User: The target is an SH2 domain-containing protein from Spirurina, possibly a single domain of it: MHCRTEWIYPIDENLEKQLRQVAYFCRFAHRNNVISALLEQSEGAFVIRLSESKRKCLALSVRVPFSHNPTGVSHYLIIRNNNGFKLRGSNKYFPSIPMLVTHHSVMPEQLPCRLIFAHWGNRWKCTETNNNYDYPPNDNDDKCSKVGNDNQ

The starting binder is a nanobody, numbered sequentially along its chain: QVQLVESGGGLVQPGGSLRLSCAASGFAINSVLMGWYRQAPGKQRELVARFYRGRALWYADSVKGRFTISGDNAKNTVYLQMNSLKPEDTAVYYCNAIDLGSGRGSGPTFYWGQGTQVTVSS

This is the structural model for those sequences.
């Protein structure tokens, strides 16, 4: 059983092009490195990355108020289907990731705070780790879940 | 085993000072999030200060400028220096540690001390 592709896509060429120049996208960020970096930032700072639990899923990691999450960082799945992109649990779709994040910088919706476009000083070192999960797509990893836990 | 042991609580007059200590064992304090919570009678437990890798990350507005969280890696101990104490600071103070996990499907693990009573009364 493959992942429900109508909800979650691998990054394709069009999405890659959208995300190539934005400071908030880091394809191969490890979750704990993202948490450490976000803990140095103001509430609302965020990173978009591949989910470590499912490489075909995107994740939004947000520096949130400690009153919302004692760790200071919360992770949200981004679902892609024929209607576009949405945060899991929302009914609101966006045509692109930049539009999704720009909207949530004004209207937080389900997020505990507005997103902010943080200045990453010496640009956070999103060095590509050698994550050899480039896409030989014959892998039927059926553990992908569009409604999985918050554990990326 | 992981253990957090608080000490330094007591009775103090308004305007006084106390220093709480939280001795940790079973992990290094610079590898986890550390913090202090408090719970006053009839209220929910609230975060007072958060500490990570030698840095104070956050203080509650009610204690800013009066309380300082710090750590000593050699003693594996986190402190809360409480100055200019007020009756509303009366609470049980709990040390907290959060192990963020490996990032491979396990979520964070929370550890709590037994608490130490702070009473500010004239």
């Amino acid at each position: 059983m493959h992942c429900r592709t109508e909800w979650i896509y691998p990054i394709d060429e069009n999405l890659e092009k959208q995300l190539r120049q934005v400071a908030y996208f880091c394809r191969f960020a490890h979750r704990n490195n993202v948490i450490s970096a976000l803990l140095e930032q103001s509430e609302g700072a965020f990173v978009i990355r591949l989910s470590e639990s499912k490489r075909k899923c995107l994740a939004l990691s947000v520096r949130v108020p400690f009153s919302h999450n004692p760790t200071g960082v919360s992770h949200y799945l981004i679902i892609r289907n024929n209607n576009g992109f949405k945060l899991r649990g929302s009914n609101k779709y966006f045509p692109s990731i930049p539009m999704l994040v720009t909207h949530h910088s004004v209207m937080p919706e389900q997020l505990p705070c507005r997103l902010i476009f943080a200045h990453w000083g010496n640009r956070w070192k999103c060095t590509e780790t050698n994550n050899n999960y480039d896409y030989p797509p014959n892998d039927n990893d059926d553990k992908c879940s569009k409604v999985g836990n918050d554990n990326q | 085993q992981v253990q957090l042991v608080e000490s330094g609580g007591g009775l103090v007059q308004p305007g006084g000072s106390l220093r709480l200590s939280c001795a940790a064992s079973g992990f290094a304090i610079n590898s986890v999030l550390m913090g202090w919570y408090r719970q006053a009678p009839g209220k929910q437990r609230e975060l007072v200060a958060r500490f990570y890798r030698g840095r104070a990350l956050w203080y509650a507005d009610s204690v800013k400028g009066r309380f300082t969280i710090s750590g000593d890696n050699a003693k594996n101990t986190v402190y809360l220096q409480m100055n200019s104490l007020k009756p509303e600071d009366t609470a049980v103070y709990y040390c907290n540690a959060i192990d963020l996990g490996s990032g491979r499907g396990s979520g964070p693990t929370f550890y709590w001390g037994q608490g130490t009573q702070v009473t500010v009364s004239s």

Expert: All structures and binding effects discussed here are predicted rather than measured.

User: Binder R55 grazes target E40, and binder P108 rests on target T71. What does R55M/P108A do?

Expert: It underperforms the starting design in silico, so the start remains the template. M55 packs against target E40, but A108 hardly reaches T71, and the pose shifts. Removing a positive charge near glutamate or losing proline's packing could each be responsible.

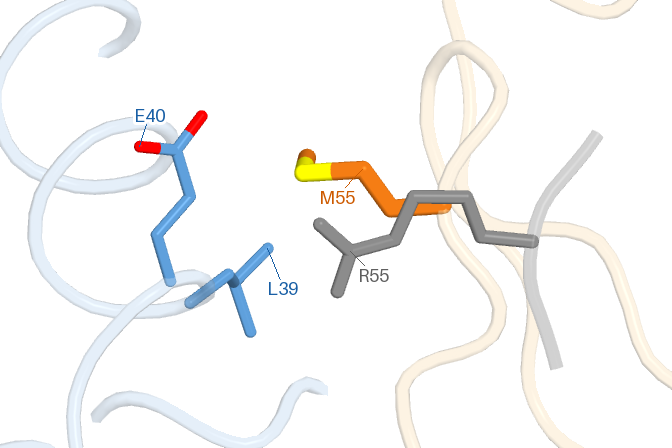
R55M near target L39 and E40, with the old side chain gray, the new one orange and target residues blue. These views use one predicted model apiece and draw its polar contacts as dashes; a bond that most other predictions lack is treated as absent in the text.

User: What about L57M/S106E? Binder L57 lies against target L39 and F66, while binder S106 brushes target R31.

Expert: This variant is more likely to bind, by the model, and becomes the template. M57 keeps both hydrophobic partners, E106 makes a backbone hydrogen bond with R31, and binder R55 gains a salt bridge to target E40. The added polar contacts may explain the gain, though neither mutation can be credited alone.

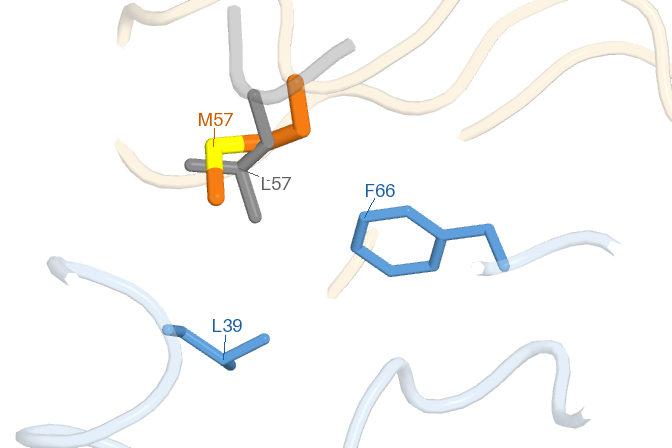
L57M beside target L39 and F66.

User: In CDR3, L100 touches target I35 and T71 and has a backbone hydrogen bond to target N32, which binder S102 skims. How does L100M/S102L fare?

Expert: It underperforms badly in silico. L102 settles against N32, but M100 retains only T71. The binder also loses hydrogen bonds from R50 and G101, and I98's contact with target T71, suggesting that the loop sits less well.

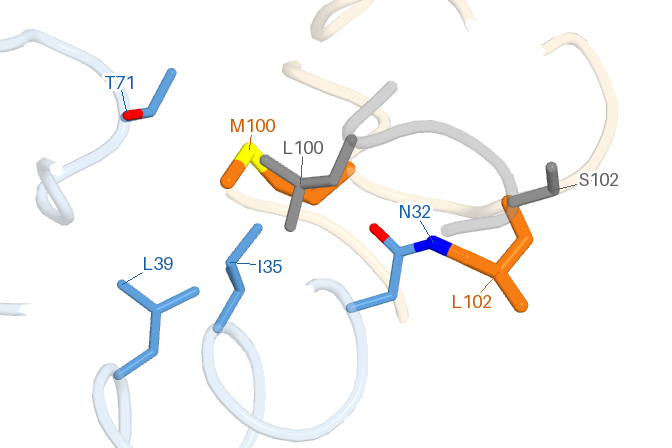
L100M/S102L among target N32, I35, L39 and T71.

User: And L100A alone, replacing that same leucine?

Expert: By the model, it is far less likely to bind. A100 touches only target I35, and a new contact between binder L33 and target F66 does not compensate. A methyl group is probably too small to cover this patch.

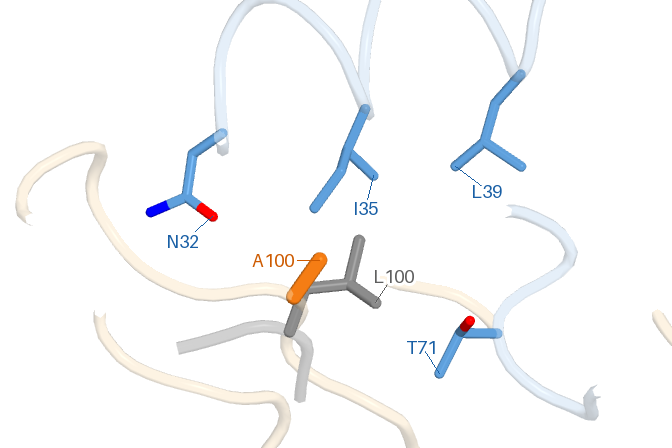
L100A with target N32, I35, L39 and T71.

User: Binder R50 leans on target F66 and hydrogen-bonds to the backbone of target P70. Binder G101 has a backbone hydrogen bond to target N32. What happens with R50H/G101T?

Expert: Binding becomes much less likely, by the model, and no reliable pose emerges. Histidine may lack arginine's reach, or threonine may restrict the loop.

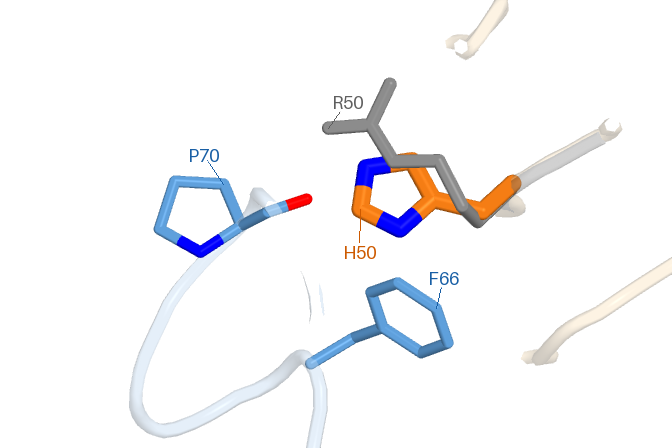
R50H laid onto the template's pose, near target F66 and P70.

User: Binder Y52 hydrogen-bonds to target S36 and lies against target L39. What does Y52S do?

Expert: It greatly underperforms in silico, with no dependable placement on the target. Serine keeps a hydroxyl but lacks the ring that presumably covers L39 and carries that hydroxyl out to S36.

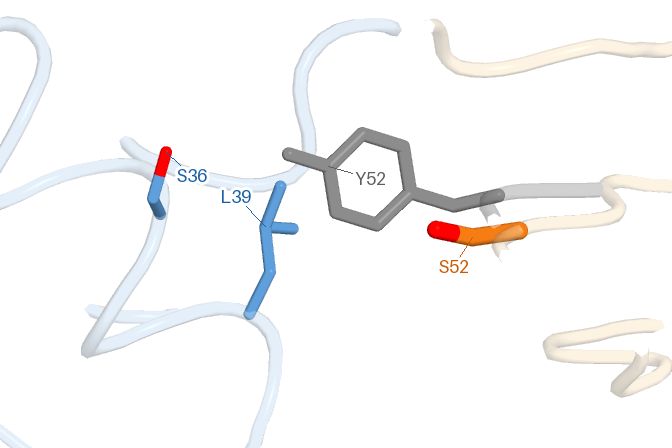
Y52S near target S36 and L39.

User: Y52F/W58L changes that tyrosine along with binder W58, which rests on target F66. How does it compare?

Expert: It is less likely to bind, by the model. F52 touches target S36 and L39 without the hydrogen bond, and L58 still meets F66. Binder R50 loses its bond to target P70, and binder I98 leaves target T71. The missing hydroxyl or the smaller side chain at 58 could be the cost.

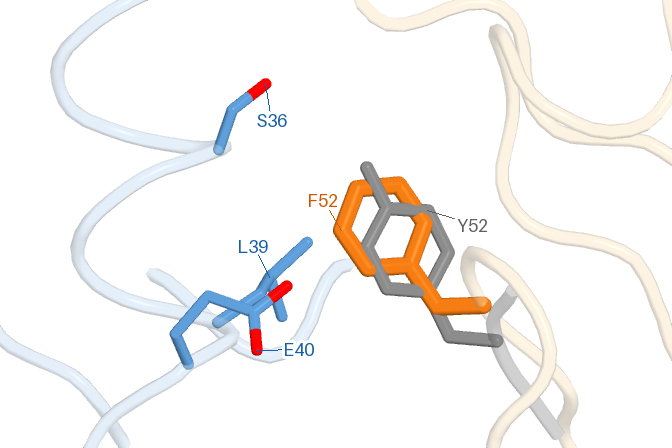
Y52F with target S36, L39 and E40.

User: And A56V/M57L? Binder A56 has no lasting contact, while M57 sits against target L39 and F66.

Expert: The pair underperforms in silico. V56 finds no steady partner, and L57 keeps methionine's. However, binder L33, R50 and R55 lose their links to target L39, P70 and E40, respectively. Either mutation might subtly reposition CDR2.

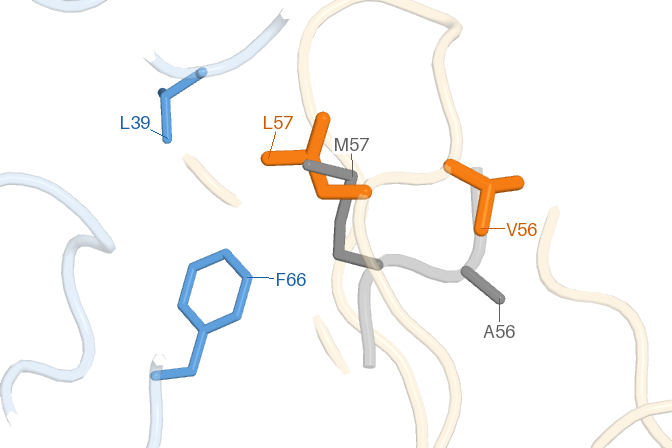
A56V/M57L beside target L39 and F66.

User: Binder L100 contacts target N32, I35 and T71, and binder P108 also meets T71. What comes of L100F/P108E?

Expert: It outperforms in silico and is the new template. F100 keeps the backbone hydrogen bond and packs against target N32, I35 and L39. E108 still touches T71 and forms a salt bridge with target R31. Binder L47, W58 and F110 gain contacts, while L33 and I98 shed some. The aromatic ring may cover the helix better, and glutamate complements arginine, but their effects are not separated here.

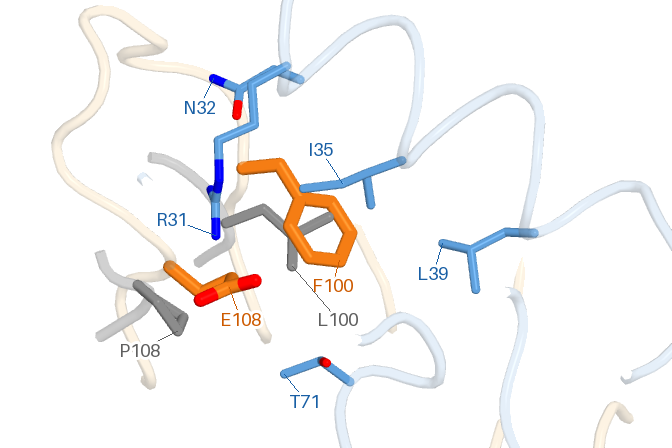
L100F/P108E among target R31, N32, I35, L39 and T71.

User: Binder L33 touches target F66 and T71, and binder G103 has a backbone hydrogen bond to target H30. What about L33I/G103A?

Expert: By the model, binding is less likely. I33 trades F66 for target L39, and A103 loses the hydrogen bond, only grazing target H30, N32 and E52. Although binder F100 gains target S36, the altered branching at 33 or lost glycine flexibility may matter more.

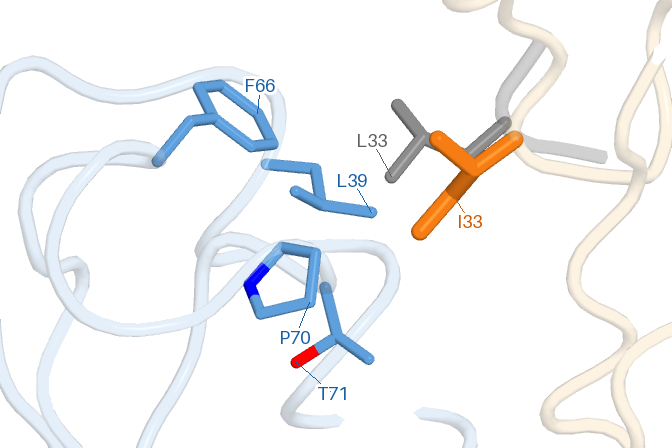
L33I near target L39, F66, P70 and T71.

User: Binder E108 pairs with target R31 and rests on target T71. What does E108Q do?

Expert: It performs about the same in silico, so the template keeps E108. Q108 holds T71 without the salt bridge, suggesting that the charge contributes little.

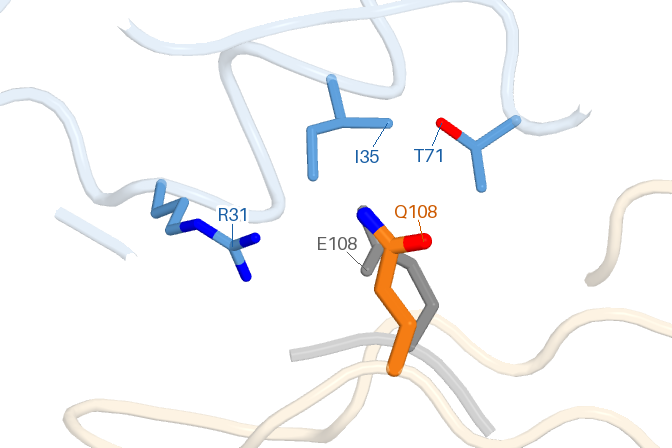
E108Q with target R31, I35 and T71.

User: And W58Y, where the binder's tryptophan lies against target F66 and S67?

Expert: This variant is about as likely to bind, by the model, and W58 stays. Y58 keeps only F66, while binder L33 picks up target L39. A smaller aromatic ring seems sufficient.

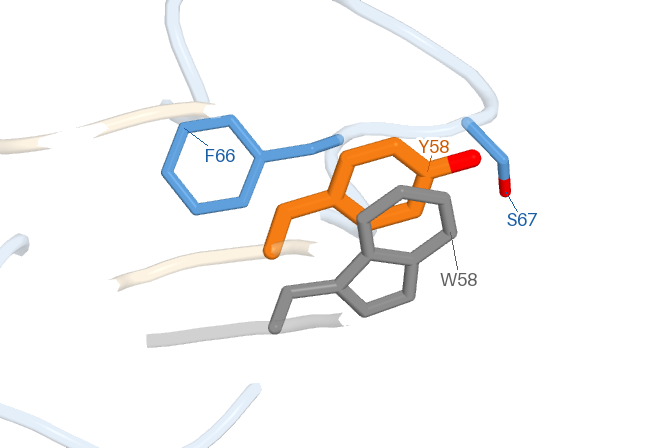
W58Y beside target F66 and S67.

User: Binder G54 has no steady partner, and E108 contacts target R31 and T71. How does G54D/E108P fare?

Expert: It underperforms in silico. D54 stays unengaged, and P108 meets only T71. Binder L33 gains target L39, but binder L47 and W58 lose contacts, and F100 loses its hydrogen bond. Since E108Q is tolerated, proline's rigidity or the replacement of glycine is a likelier cause than the missing salt bridge.

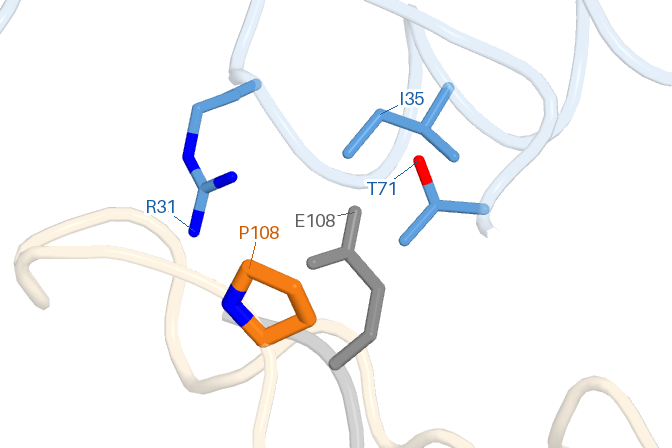
E108P near target R31, I35 and T71.

User: What about G101R/G105S? These binder glycines just brush target N32 and E52, respectively.

Expert: Little changes in silico, and the template stands. R101 makes a backbone hydrogen bond to N32 as binder F100 loses its own, perhaps an even exchange. S105 grazes target S53, and extra packing by binder L33 and F100 brings no net gain.

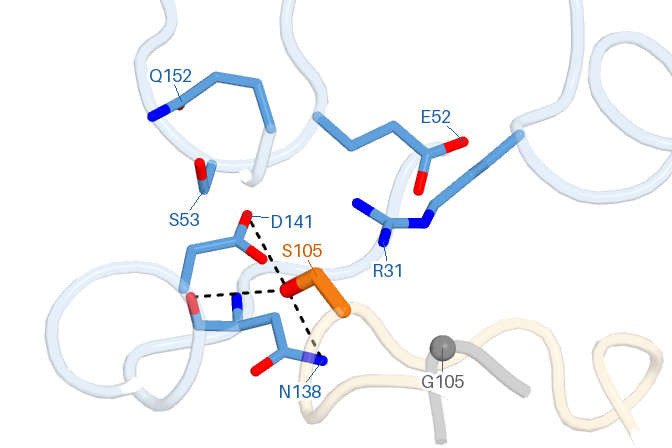
G105S with target residues including R31, E52 and S53.

User: Binder I98 sits against target T71, and binder G101 skims target N32. What does I98D/G101S do?

Expert: It is far less likely to bind, by the model, and yields no trustworthy pose. Burying a charge where a hydrophobic side chain sits is a plausible cause, though G101S may contribute.

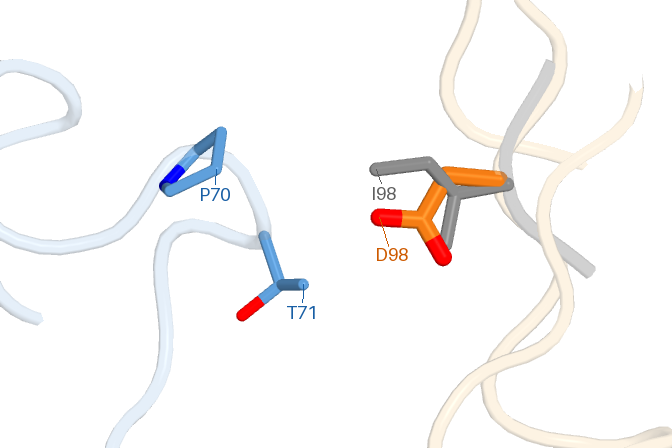
I98D laid onto the template's pose, beside target P70 and T71.

User: Binder F100 covers target N32, I35 and L39, with a backbone hydrogen bond to N32. How does F100Y compare?

Expert: In silico it underperforms by a wide margin, and its placement is uncertain. The only addition is a hydroxyl, which may crowd the helix or be buried without a partner.

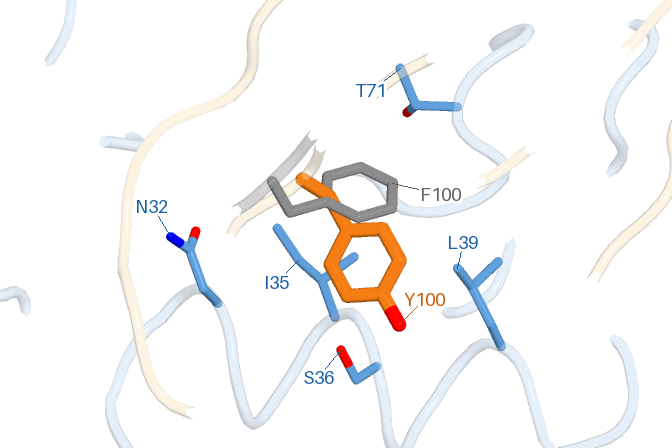
F100Y laid onto the template's pose, among target N32, I35, S36, L39 and T71.

User: And I98F, at the binder isoleucine touching target T71?

Expert: It outperforms in silico and becomes the template. F98 keeps T71. Binder Y52 regains its hydrogen bond to target S36, and binder F100 packs against S36 while giving up its bond to target N32. The larger ring may fill space and settle its neighbours against the helix.

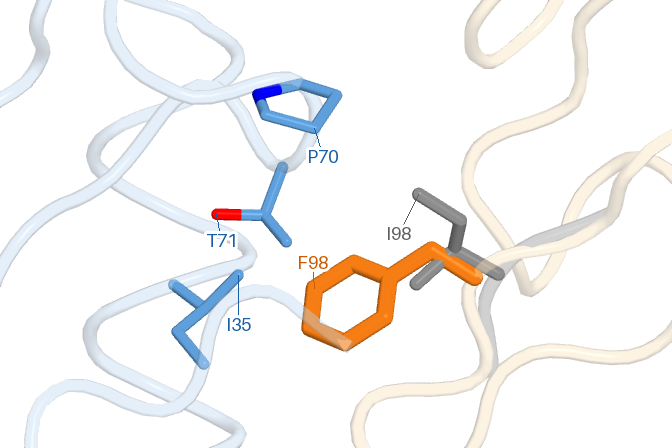
I98F near target I35, P70 and T71.

User: Binder R55 forms a salt bridge with target E40. What does R55K do?

Expert: Binding is about equally likely, by the model, so R55 stays. K55 has no persistent contact, which suggests that this salt bridge is dispensable too.

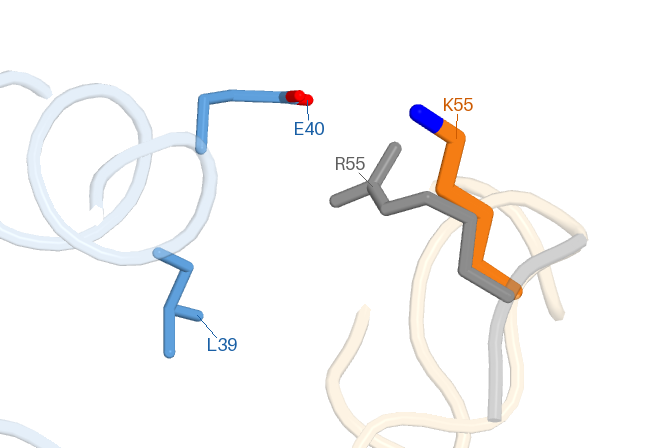
R55K beside target L39 and E40.

User: Which design is best overall, and what does this target want from a binder?

Expert: The best carries L57M/I98F/L100F/S106E/P108E and is far more likely to bind than the start, by the model, with a confidently predicted interface.

Its sequence is: QVQLVESGGGLVQPGGSLRLSCAASGFAINSVLMGWYRQAPGKQRELVARFYRGRAMWYADSVKGRFTISGDNAKNTVYLQMNSLKPEDTAVYYCNAFDFGSGRGEGETFYWGQGTQVTVSS

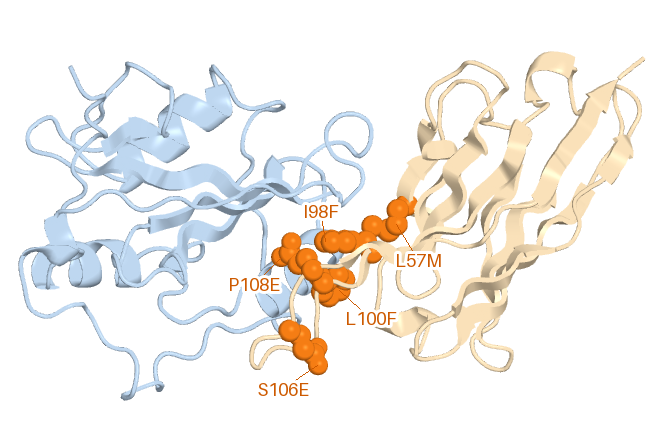
The final complex, with the target pale blue, the binder pale orange and side chains that differ from the start as orange spheres.

The predictions favor large hydrophobic side chains in CDR3: phenylalanine at 98 against target T71, and at 100 against target N32, I35, S36 and L39. In CDR2, they favor tyrosine at 52 for target S36 and L39, and accept tryptophan or tyrosine at 58 against target F66. Binder L33, R50 and M57 also meet F66, though the evidence for each comes from paired mutations. Binder L47 and F110 complete the packing on target P70 and T71.

The salt bridges from binder 55 and 108 each appear optional, with lysine and glutamine tolerated, respectively. The predictions disfavor shrinking 52 to serine or 100 to alanine, adding a hydroxyl to F100 and, less certainly, placing a negative charge at 98.